The target is a DUF6950 domain-containing protein from Sphingomonadaceae.

Target sequence: MDLAARRDATRRTVERFAGHPFVWGRYDCGKMVIAHLRLMGRRPVLGPGGSWKTMAGAHRFARRHGGSGSACLDGWMPGSRIIPAQAIIGDIVEMPGEEPFGAFGVCVGNGRVLAYHEDAEGAAIIQPAQYLGAWRV

Starting nanobody, numbered sequentially rather than by an antibody scheme: QLQLVESGGGLVQAGGSLRLSCTASGSAFRMGWFRQGPGKEREFVASIGVSGGSTYYVDSVKGRFTISRDNAKNTLYLQMNSLKSEDTAVYYCAAYTAYNLEIYLHWGKGTRVTVSS

The two are predicted to dock like this:
């Protein structure tokens, strides 16, 4: 996928999630990542139980997929791990965060990431202080 | 420099209806309504996206309020039915724009809604 296509898919993710209040099962970290992967042409497999509608459902989903958000991403994109400093627009990064998934964001370029943040009214663009991992999408 | 101008606020009796309008000076990918009641923090009321018509409401207004937009006129609407005294607030139009994947949140000056019992 060329850089223009990556930028367009990322813009669509931003417009879908930025400013929308957090809602488990519809507008949460995991659903943002899944939606973005699909816009980037990936096919994340959700399994027979489907996805989640609640926080408890998200915990059950994570358990089925290796117990964490990073395990979900490793399963959906085998061999796609990169060093966080190498992330470009459209890539996924992991930051320190809470269960069941952890904290994940979509790179929008220049060290900026679309992510859920406790002080924002929904997904917002931030500059993370710390990265735990990254995936080339 | 997106400008937002609200209108339609006023005094209405409980059980009545009002329709708020907000005209934007340009396009936005998401627009919404917030309100601030006396002595309270500003709270989310409803939002609507540009492409999918995706609407979302705070629980206290579901079934009573309807958000809509006319993209050709850059105008946002809030139809408020079955108004209650707790709906008394200044209602603010909000709009989200993007430039170079930076998000900008714009606010109107607000329109006052007073619901009398």
């Amino acid at each position: 996928m060329d850089l223009a296509a990556r930028r367009d898919a990322t813009r669509r993710t931003v417009e879908r999630f930025a400013g929308h209040p957090f809602v488990w099962g519809r507008y949460d970290c995991g659903k943002m990542v899944i939606a973005h992967l699909r816009l980037m042409g990936r096919r994340p497999v959700l399994g027979p139980g489907g996805s989640w509608k609640t926080m408890a459902g998200a915990h059950r989903f994570a358990r089925r997929h290796g117990g964490s958000g990073s395990a979900c991403l490793d399963g959906w994109m085998p061999g796609s791990r990169i060093i966080p400093a190498q992330a470009i627009i459209g890539d996924i990064v992991e930051m320190p965060g809470e269960e069941p998934f952890g904290a994940f964001g979509v790179c929008v370029g220049n060290g900026r990431v679309l992510a859920y943040h406790e002080d924002a009214e929904g997904a917002a663009i931030i500059q993370p202080a710390q990265y735990l991992g990254a995936w080339r999408v | 420099q997106l400008q937002l101008v609200e209108s339609g606020g006023g005094l209405v009796q409980a059980g009545g209806s009002l329709r708020l309008s907000c005209t934007a000076s340009g396009s936005a990918f998401r627009m919404g309504w917030f309100r601030q009641g006396p002595g309270k923090e500003r709270e989310f009321v409803a939002s609507i996206g540009v492409s999918g018509g995706s609407t979302y409401y705070v629980d206290s207004v579901k079934g009573r309020f309807t958000i809509s937009r006319d993209n050709a006129k850059n105008t946002l609407y809030l139809q408020m039915n079955s108004l209650k005294s707790e709906d008394t607030a200044v209602y603010y139009c909000a709009a989200y724009t993007a430039y170079n994947l930076e998000i900008y949140l714009h606010w109107g000056k607000g329109t006052r809604v007073t619901v009398s019992s």

All structures and outcomes here are computed predictions, not measurements, and real binding may differ.

Trial 1 makes two swaps, R30K and Y56V, in the starting nanobody, our first template (the best design so far). Binder R30, in CDR1, hydrogen-bonds to the backbone of target R16 and lies against G19 and H20. Binder Y56, just past CDR2, rests on target H20, P21 and V23. Predicted affinity falls sharply. The variant cannot be placed reliably on the target. Lysine offers fewer hydrogen-bond donors than arginine and valine much less surface than tyrosine, so either swap could be responsible.

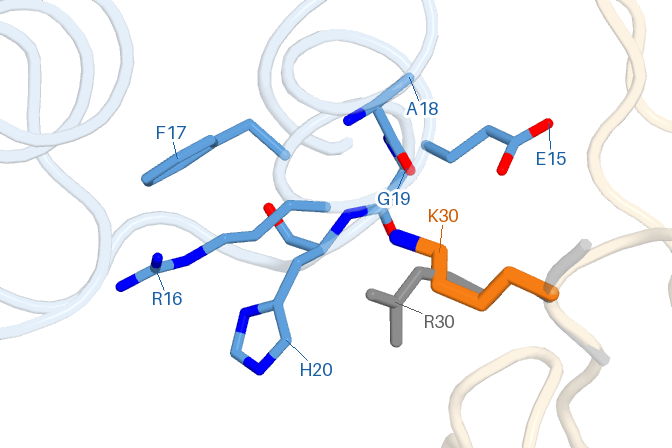
R30K overlaid on the template's pose near target R16, G19 and H20, with the old side chain gray, the new one orange and target residues blue. Throughout, dashed lines are the polar contacts of just the one model drawn; only those that persist from model to model count as bonds in the text.

Trial 2 pairs R30K with E102M. While binder R30 holds the target's R16 backbone, binder E102, in CDR3, forms a salt bridge with target R112. The pair is expected to hurt. No dependable binding geometry emerges. Methionine is uncharged and cannot keep the salt bridge, but its effect cannot be separated from that of the lysine.

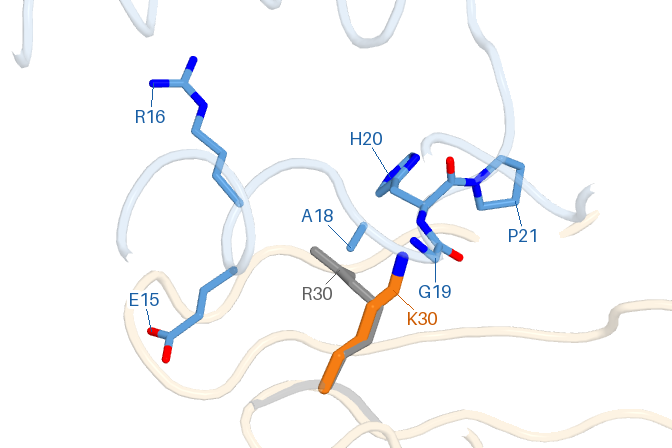
R30K superimposed on the template's pose, beside target R16, G19, H20 and P21.

In trial 3, R30Y and E102Y replace the same partners of target R16 and R112 with tyrosines. The modelled interaction gets much weaker, and the binder's position becomes uncertain. Two flexible, charged side chains have given way to neutral rings, which probably cannot reproduce their polar contacts.

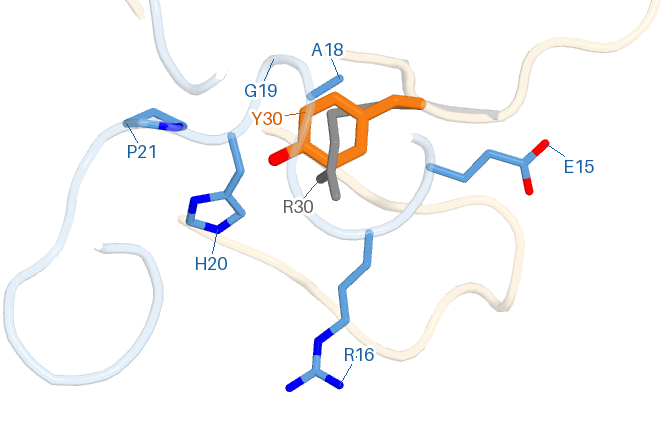
R30Y laid onto the template's pose, near target R16, A18, G19 and H20.

Trial 4 combines Y56W with L101K. Binder Y56 covers target H20, P21 and V23. Binder L101, in CDR3, touches target R11, V14 and V108 and makes a backbone hydrogen bond to R112. This variant is predicted to bind far more weakly. There are no trustworthy new contacts to inspect. A lysine near the target's arginines may be repelled, or tryptophan may be too bulky for its site.

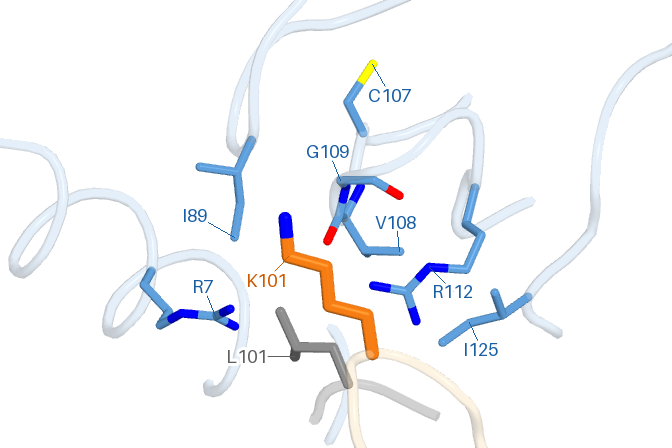
L101K overlaid on the template's pose, among target R7, V108, R112 and I125.

Trial 5 tests L101I alone, altering the leucine that meets target R11, V14 and V108. The swap is predicted to weaken binding greatly, and it leaves no well-defined complex. Isoleucine is just as hydrophobic but branches closer to the backbone, so its shape may fit this version of the loop poorly.

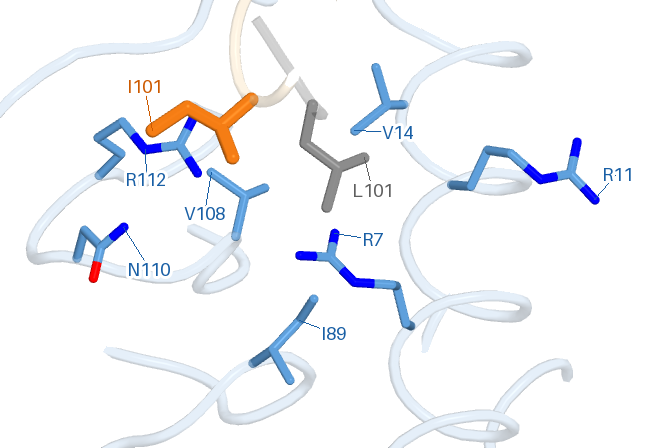
L101I placed on the template's pose, near target R11, V14, V108 and R112.

Trial 6, E102R, reverses the charge of the binder residue that pairs with target R112. Predicted affinity falls. The new arrangement is uncertain, but the likely cause is simple: an attraction between opposite charges becomes a repulsion between two arginines.

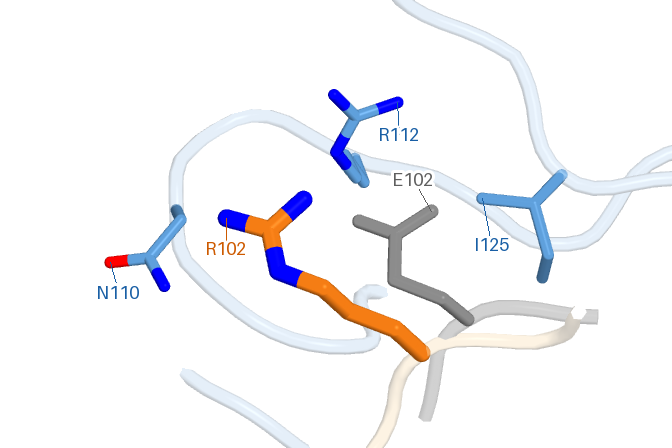
E102R with target N110, R112 and I125.

Trial 7 makes A98Y in CDR3, where the alanine has no consistent contact with the target. The modelled interaction gets much stronger, and this variant becomes the template. The tyrosine lies against target R11 and V14 on a helix and I125 on a strand. Binder L101 shifts, leaving target R11 and V108 and reaching N110. The ring probably fills space that alanine leaves empty, burying nonpolar surface across both structural elements.

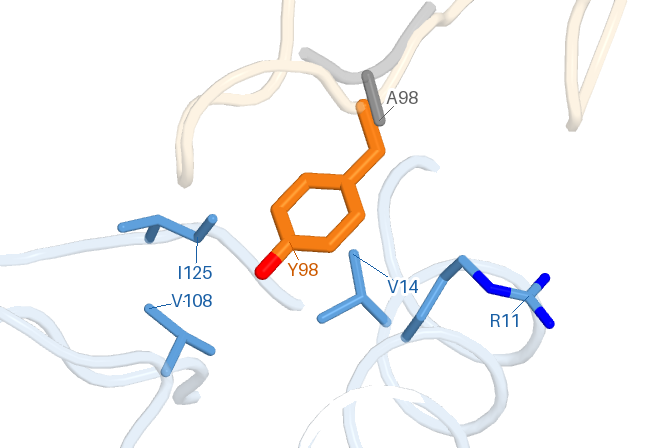
A98Y with target R11, V14, V108 and I125.

Trial 8 applies I103S to a CDR3 isoleucine that sits against target V14, A18 and I125. The swap is expected to hurt badly. Serine keeps only the contact with I125. A small polar side chain is presumably a poor cover for this hydrophobic patch, whose side chains offer the hydroxyl no partner.

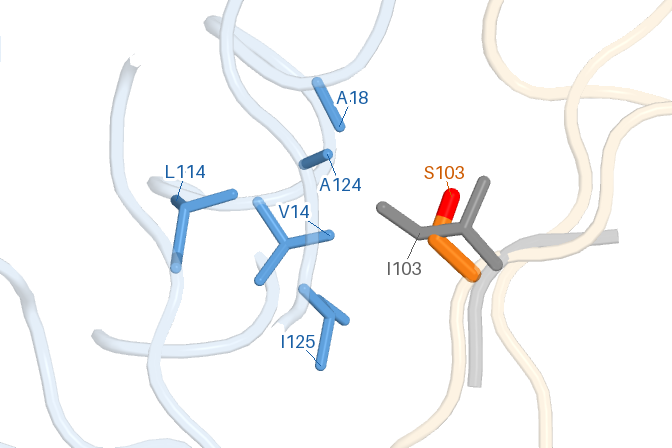
I103S beside target V14, A18 and I125.

Trial 9 tries I103V at the same position facing target V14, A18 and I125. Predicted affinity rises, so V103 joins the template. Valine gives up V14 but keeps A18 and I125, and binder R30 gains a hydrogen bond to the backbone of target E15. Trimming the side chain while keeping it hydrophobic may let the binder settle closer to the helix.

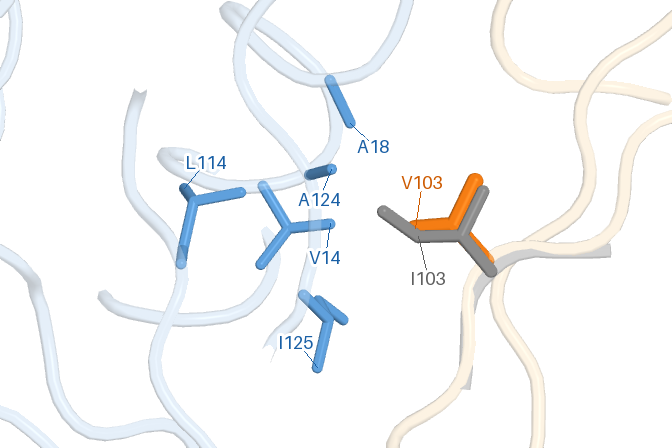
I103V beside target V14, A18 and I125.

Trial 10 brings together G49L and L101T. Binder G49, in CDR2, makes no lasting target contact, while L101 now touches target G109 and N110 and retains its backbone hydrogen bond to R112. The variant is predicted to bind more tightly, and both swaps enter the template. Binder L49 only grazes target E15. T101 lies along target V108, G109, N110 and R112, without the backbone bond. Threonine branches like isoleucine but is smaller and polar, which may suit this partly polar site now that binder Y98 covers the neighbouring patch. Neither swap is tested alone, so the credit cannot be assigned.

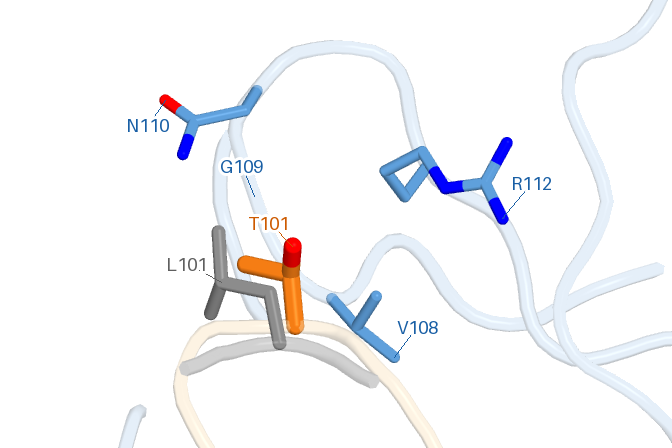
L101T with target V108, G109, N110 and R112.

Trial 11 is Y96H, at a tyrosine early in CDR3 that leans on target G19. The swap is predicted to weaken binding. Histidine still touches G19, but binder F29 loses target A18, R30 loses G19, and T101 loses G109 while gaining a backbone hydrogen bond to R112. Glycine leaves its backbone exposed to a flat ring, and the smaller ring may support that fit and its neighbours less well.

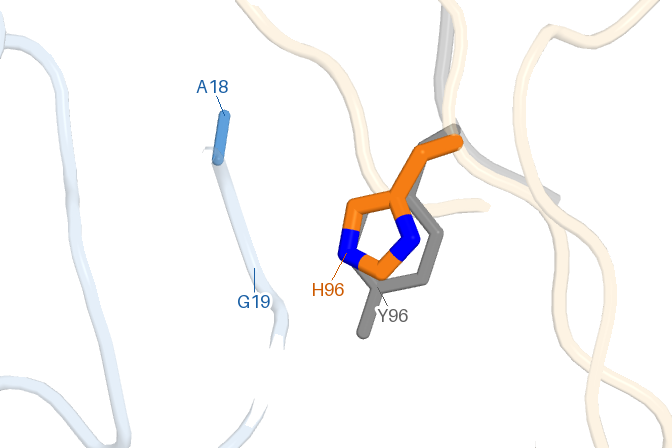
Y96H next to target A18 and G19.

Trial 12 makes R30F. In the current template, this arginine hydrogen-bonds to the backbone of target E15, R16 and A18 and contacts G19 and H20. Predicted affinity drops steeply. Phenylalanine rests on target H20 and P21 without any of those bonds, and binder T101 loses target N110 and R112. The end of a helix exposes carbonyl oxygens, which arginine can cap and a phenyl ring cannot, and this probably explains the loss.

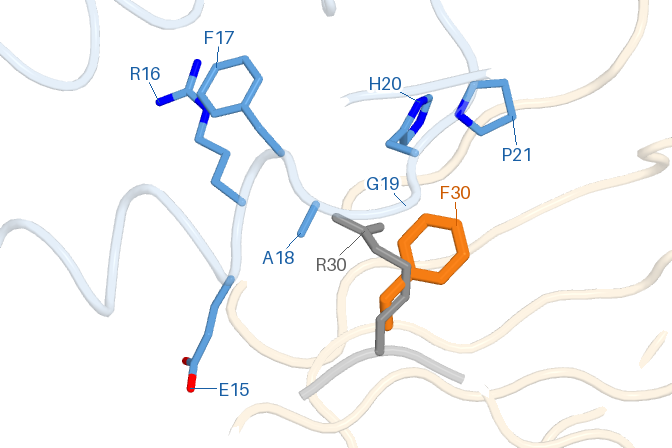
R30F alongside the target stretch from E15 to P21.

Trial 13 uses R30K and Y56F, changing the arginine at the target's helix end and the tyrosine over target H20, P21 and V23. Together they are expected to hurt a great deal. The prediction settles on no clear placement. Every variant lacking R30 has fared worse than its template, which casts suspicion on the lysine, although the missing tyrosine hydroxyl could also matter.

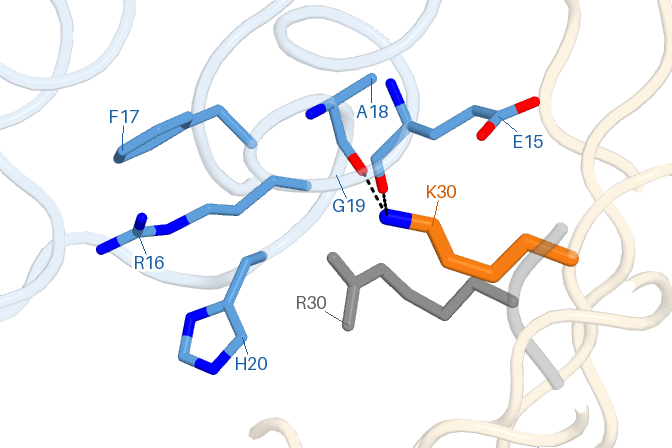
R30K alongside the target stretch from E15 to H20.

Trial 14, Y56T, changes only the binder tyrosine that spans target H20, P21 and V23. The result is predicted to bind much more weakly. Threonine touches H20 and hydrogen-bonds to it, but reaches neither P21 nor V23. Elsewhere, binder R30 loses its bond to target E15, T101 loses R112, and V103 loses A18. The new hydrogen bond apparently cannot repay the loss of a broad ring surface.

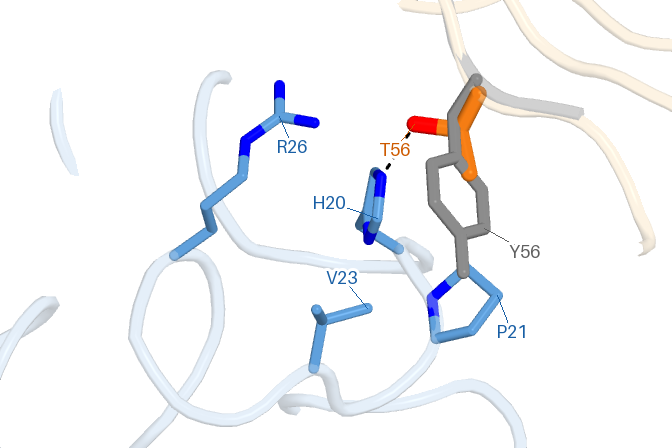
Y56T with target H20, P21, V23 and R26.

Trial 15 introduces F29K in CDR1, where the phenylalanine lies on target E15 and A18. The modelled interaction weakens greatly, with no reliable orientation for the binder. Lysine could in principle pair with E15, but the site seems to prefer a ring covering A18 and the nonpolar stem of the glutamate.

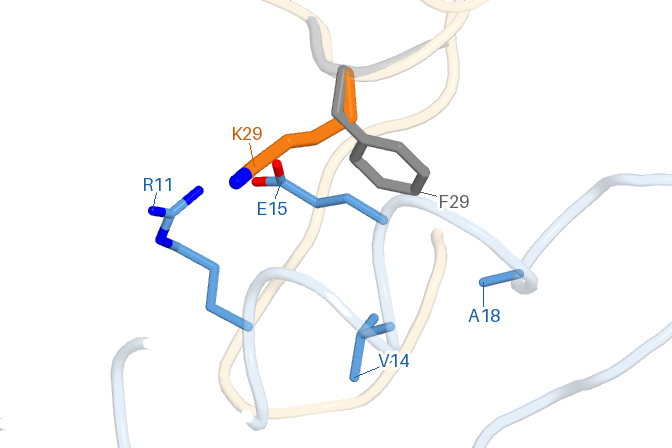
F29K overlaid on the template's pose, near target R11, V14, E15 and A18.

Trial 16 makes Y98N and N100L in CDR3. Binder Y98 covers target R11, V14 and I125, whereas N100 only brushes target N110. Predicted affinity falls a long way. N98 trades the ring's contacts for a hydrogen bond to target E15, and L100 finds no stable partner. Binder T101 also loses target G109, N110 and R112. Given trial 7, removing the ring is the likelier cause, though N100L may contribute.

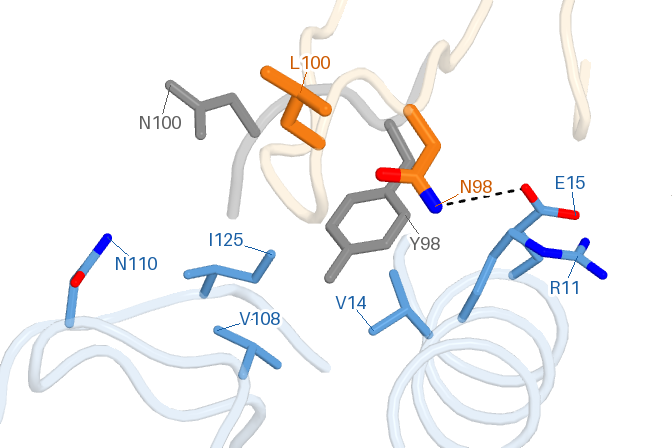
Y98N and N100L with target R11, V14, E15, N110 and I125.

Trial 17, Y96Q, replaces the binder ring that sits on target G19. It is predicted to weaken binding severely, and the complex is too uncertain for its contacts to be read. Histidine costs less at this position, suggesting that a smaller ring preserves part of the fit while a flexible amide does not.

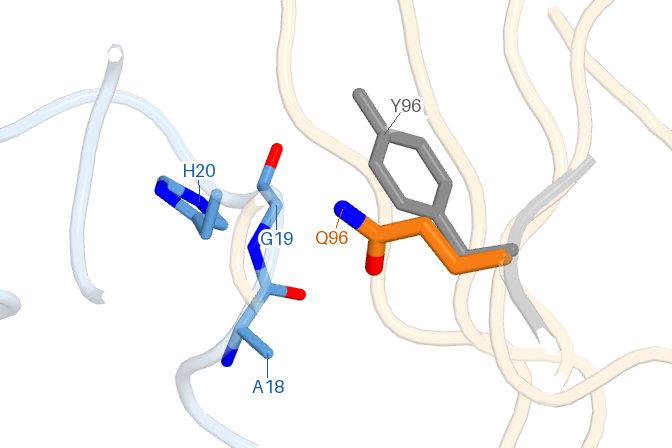
Y96Q superimposed on the template's pose, by target A18, G19 and H20.

Trial 18 makes Y56Q at the tyrosine facing target H20, P21 and V23. The modelled interaction gets far weaker. Like threonine, glutamine touches and hydrogen-bonds to H20 but misses P21 and V23. Binder F44 loses target P21, R30 loses its bond to E15, and T101 exchanges packing against R112 for a backbone hydrogen bond. A longer polar side chain seems no substitute for the ring either.

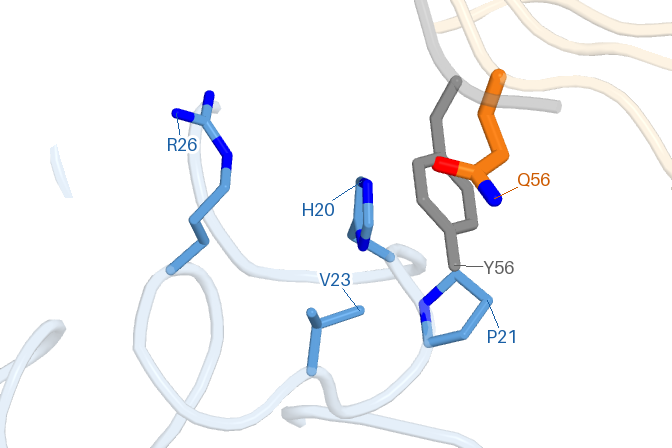
Y56Q with target H20, P21, V23 and R26.

The best design overall is the template from trial 10. It carries G49L, A98Y, L101T and I103V, and is predicted to bind far more tightly than the starting nanobody.

Final sequence: QLQLVESGGGLVQAGGSLRLSCTASGSAFRMGWFRQGPGKEREFVASILVSGGSTYYVDSVKGRFTISRDNAKNTLYLQMNSLKSEDTAVYYCAAYTYYNTEVYLHWGKGTRVTVSS

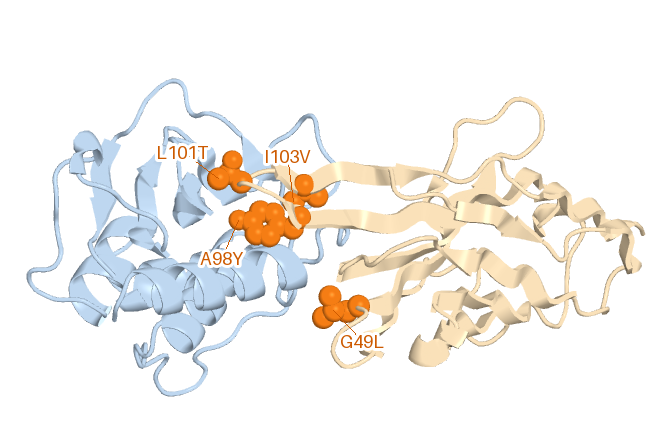
The whole final complex, with the target pale blue, the binder pale orange and the side chains that differ from the start as orange spheres.

Against this target, the predictions favor a binder that caps the helix end and covers the surfaces around it with rings. Binder position 30 calls for arginine, bonding to the backbone of target E15, R16 and A18. The preferred rings are F29 on target E15 and A18, Y56 across H20, P21 and V23, Y96 on G19, and Y98 over R11, V14 and I125. Of all the swaps, A98Y brings the largest predicted gain.

Along the target's strands, the predictions favor compact side chains and a complementary charge. Binder position 103 does best with the small hydrophobic valine against target A18 and I125, and position 102 with glutamate opposite target R112. Threonine fits at 101, although it is seen only together with L49, Y98 and V103.

The changes to avoid, according to the predictions, are replacing binder R30, exchanging the interface rings for smaller or flexible polar side chains, making position 103 polar, and placing positive charge next to target R112. Wherever a ring is traded for a side chain that makes a new hydrogen bond, predicted affinity still falls.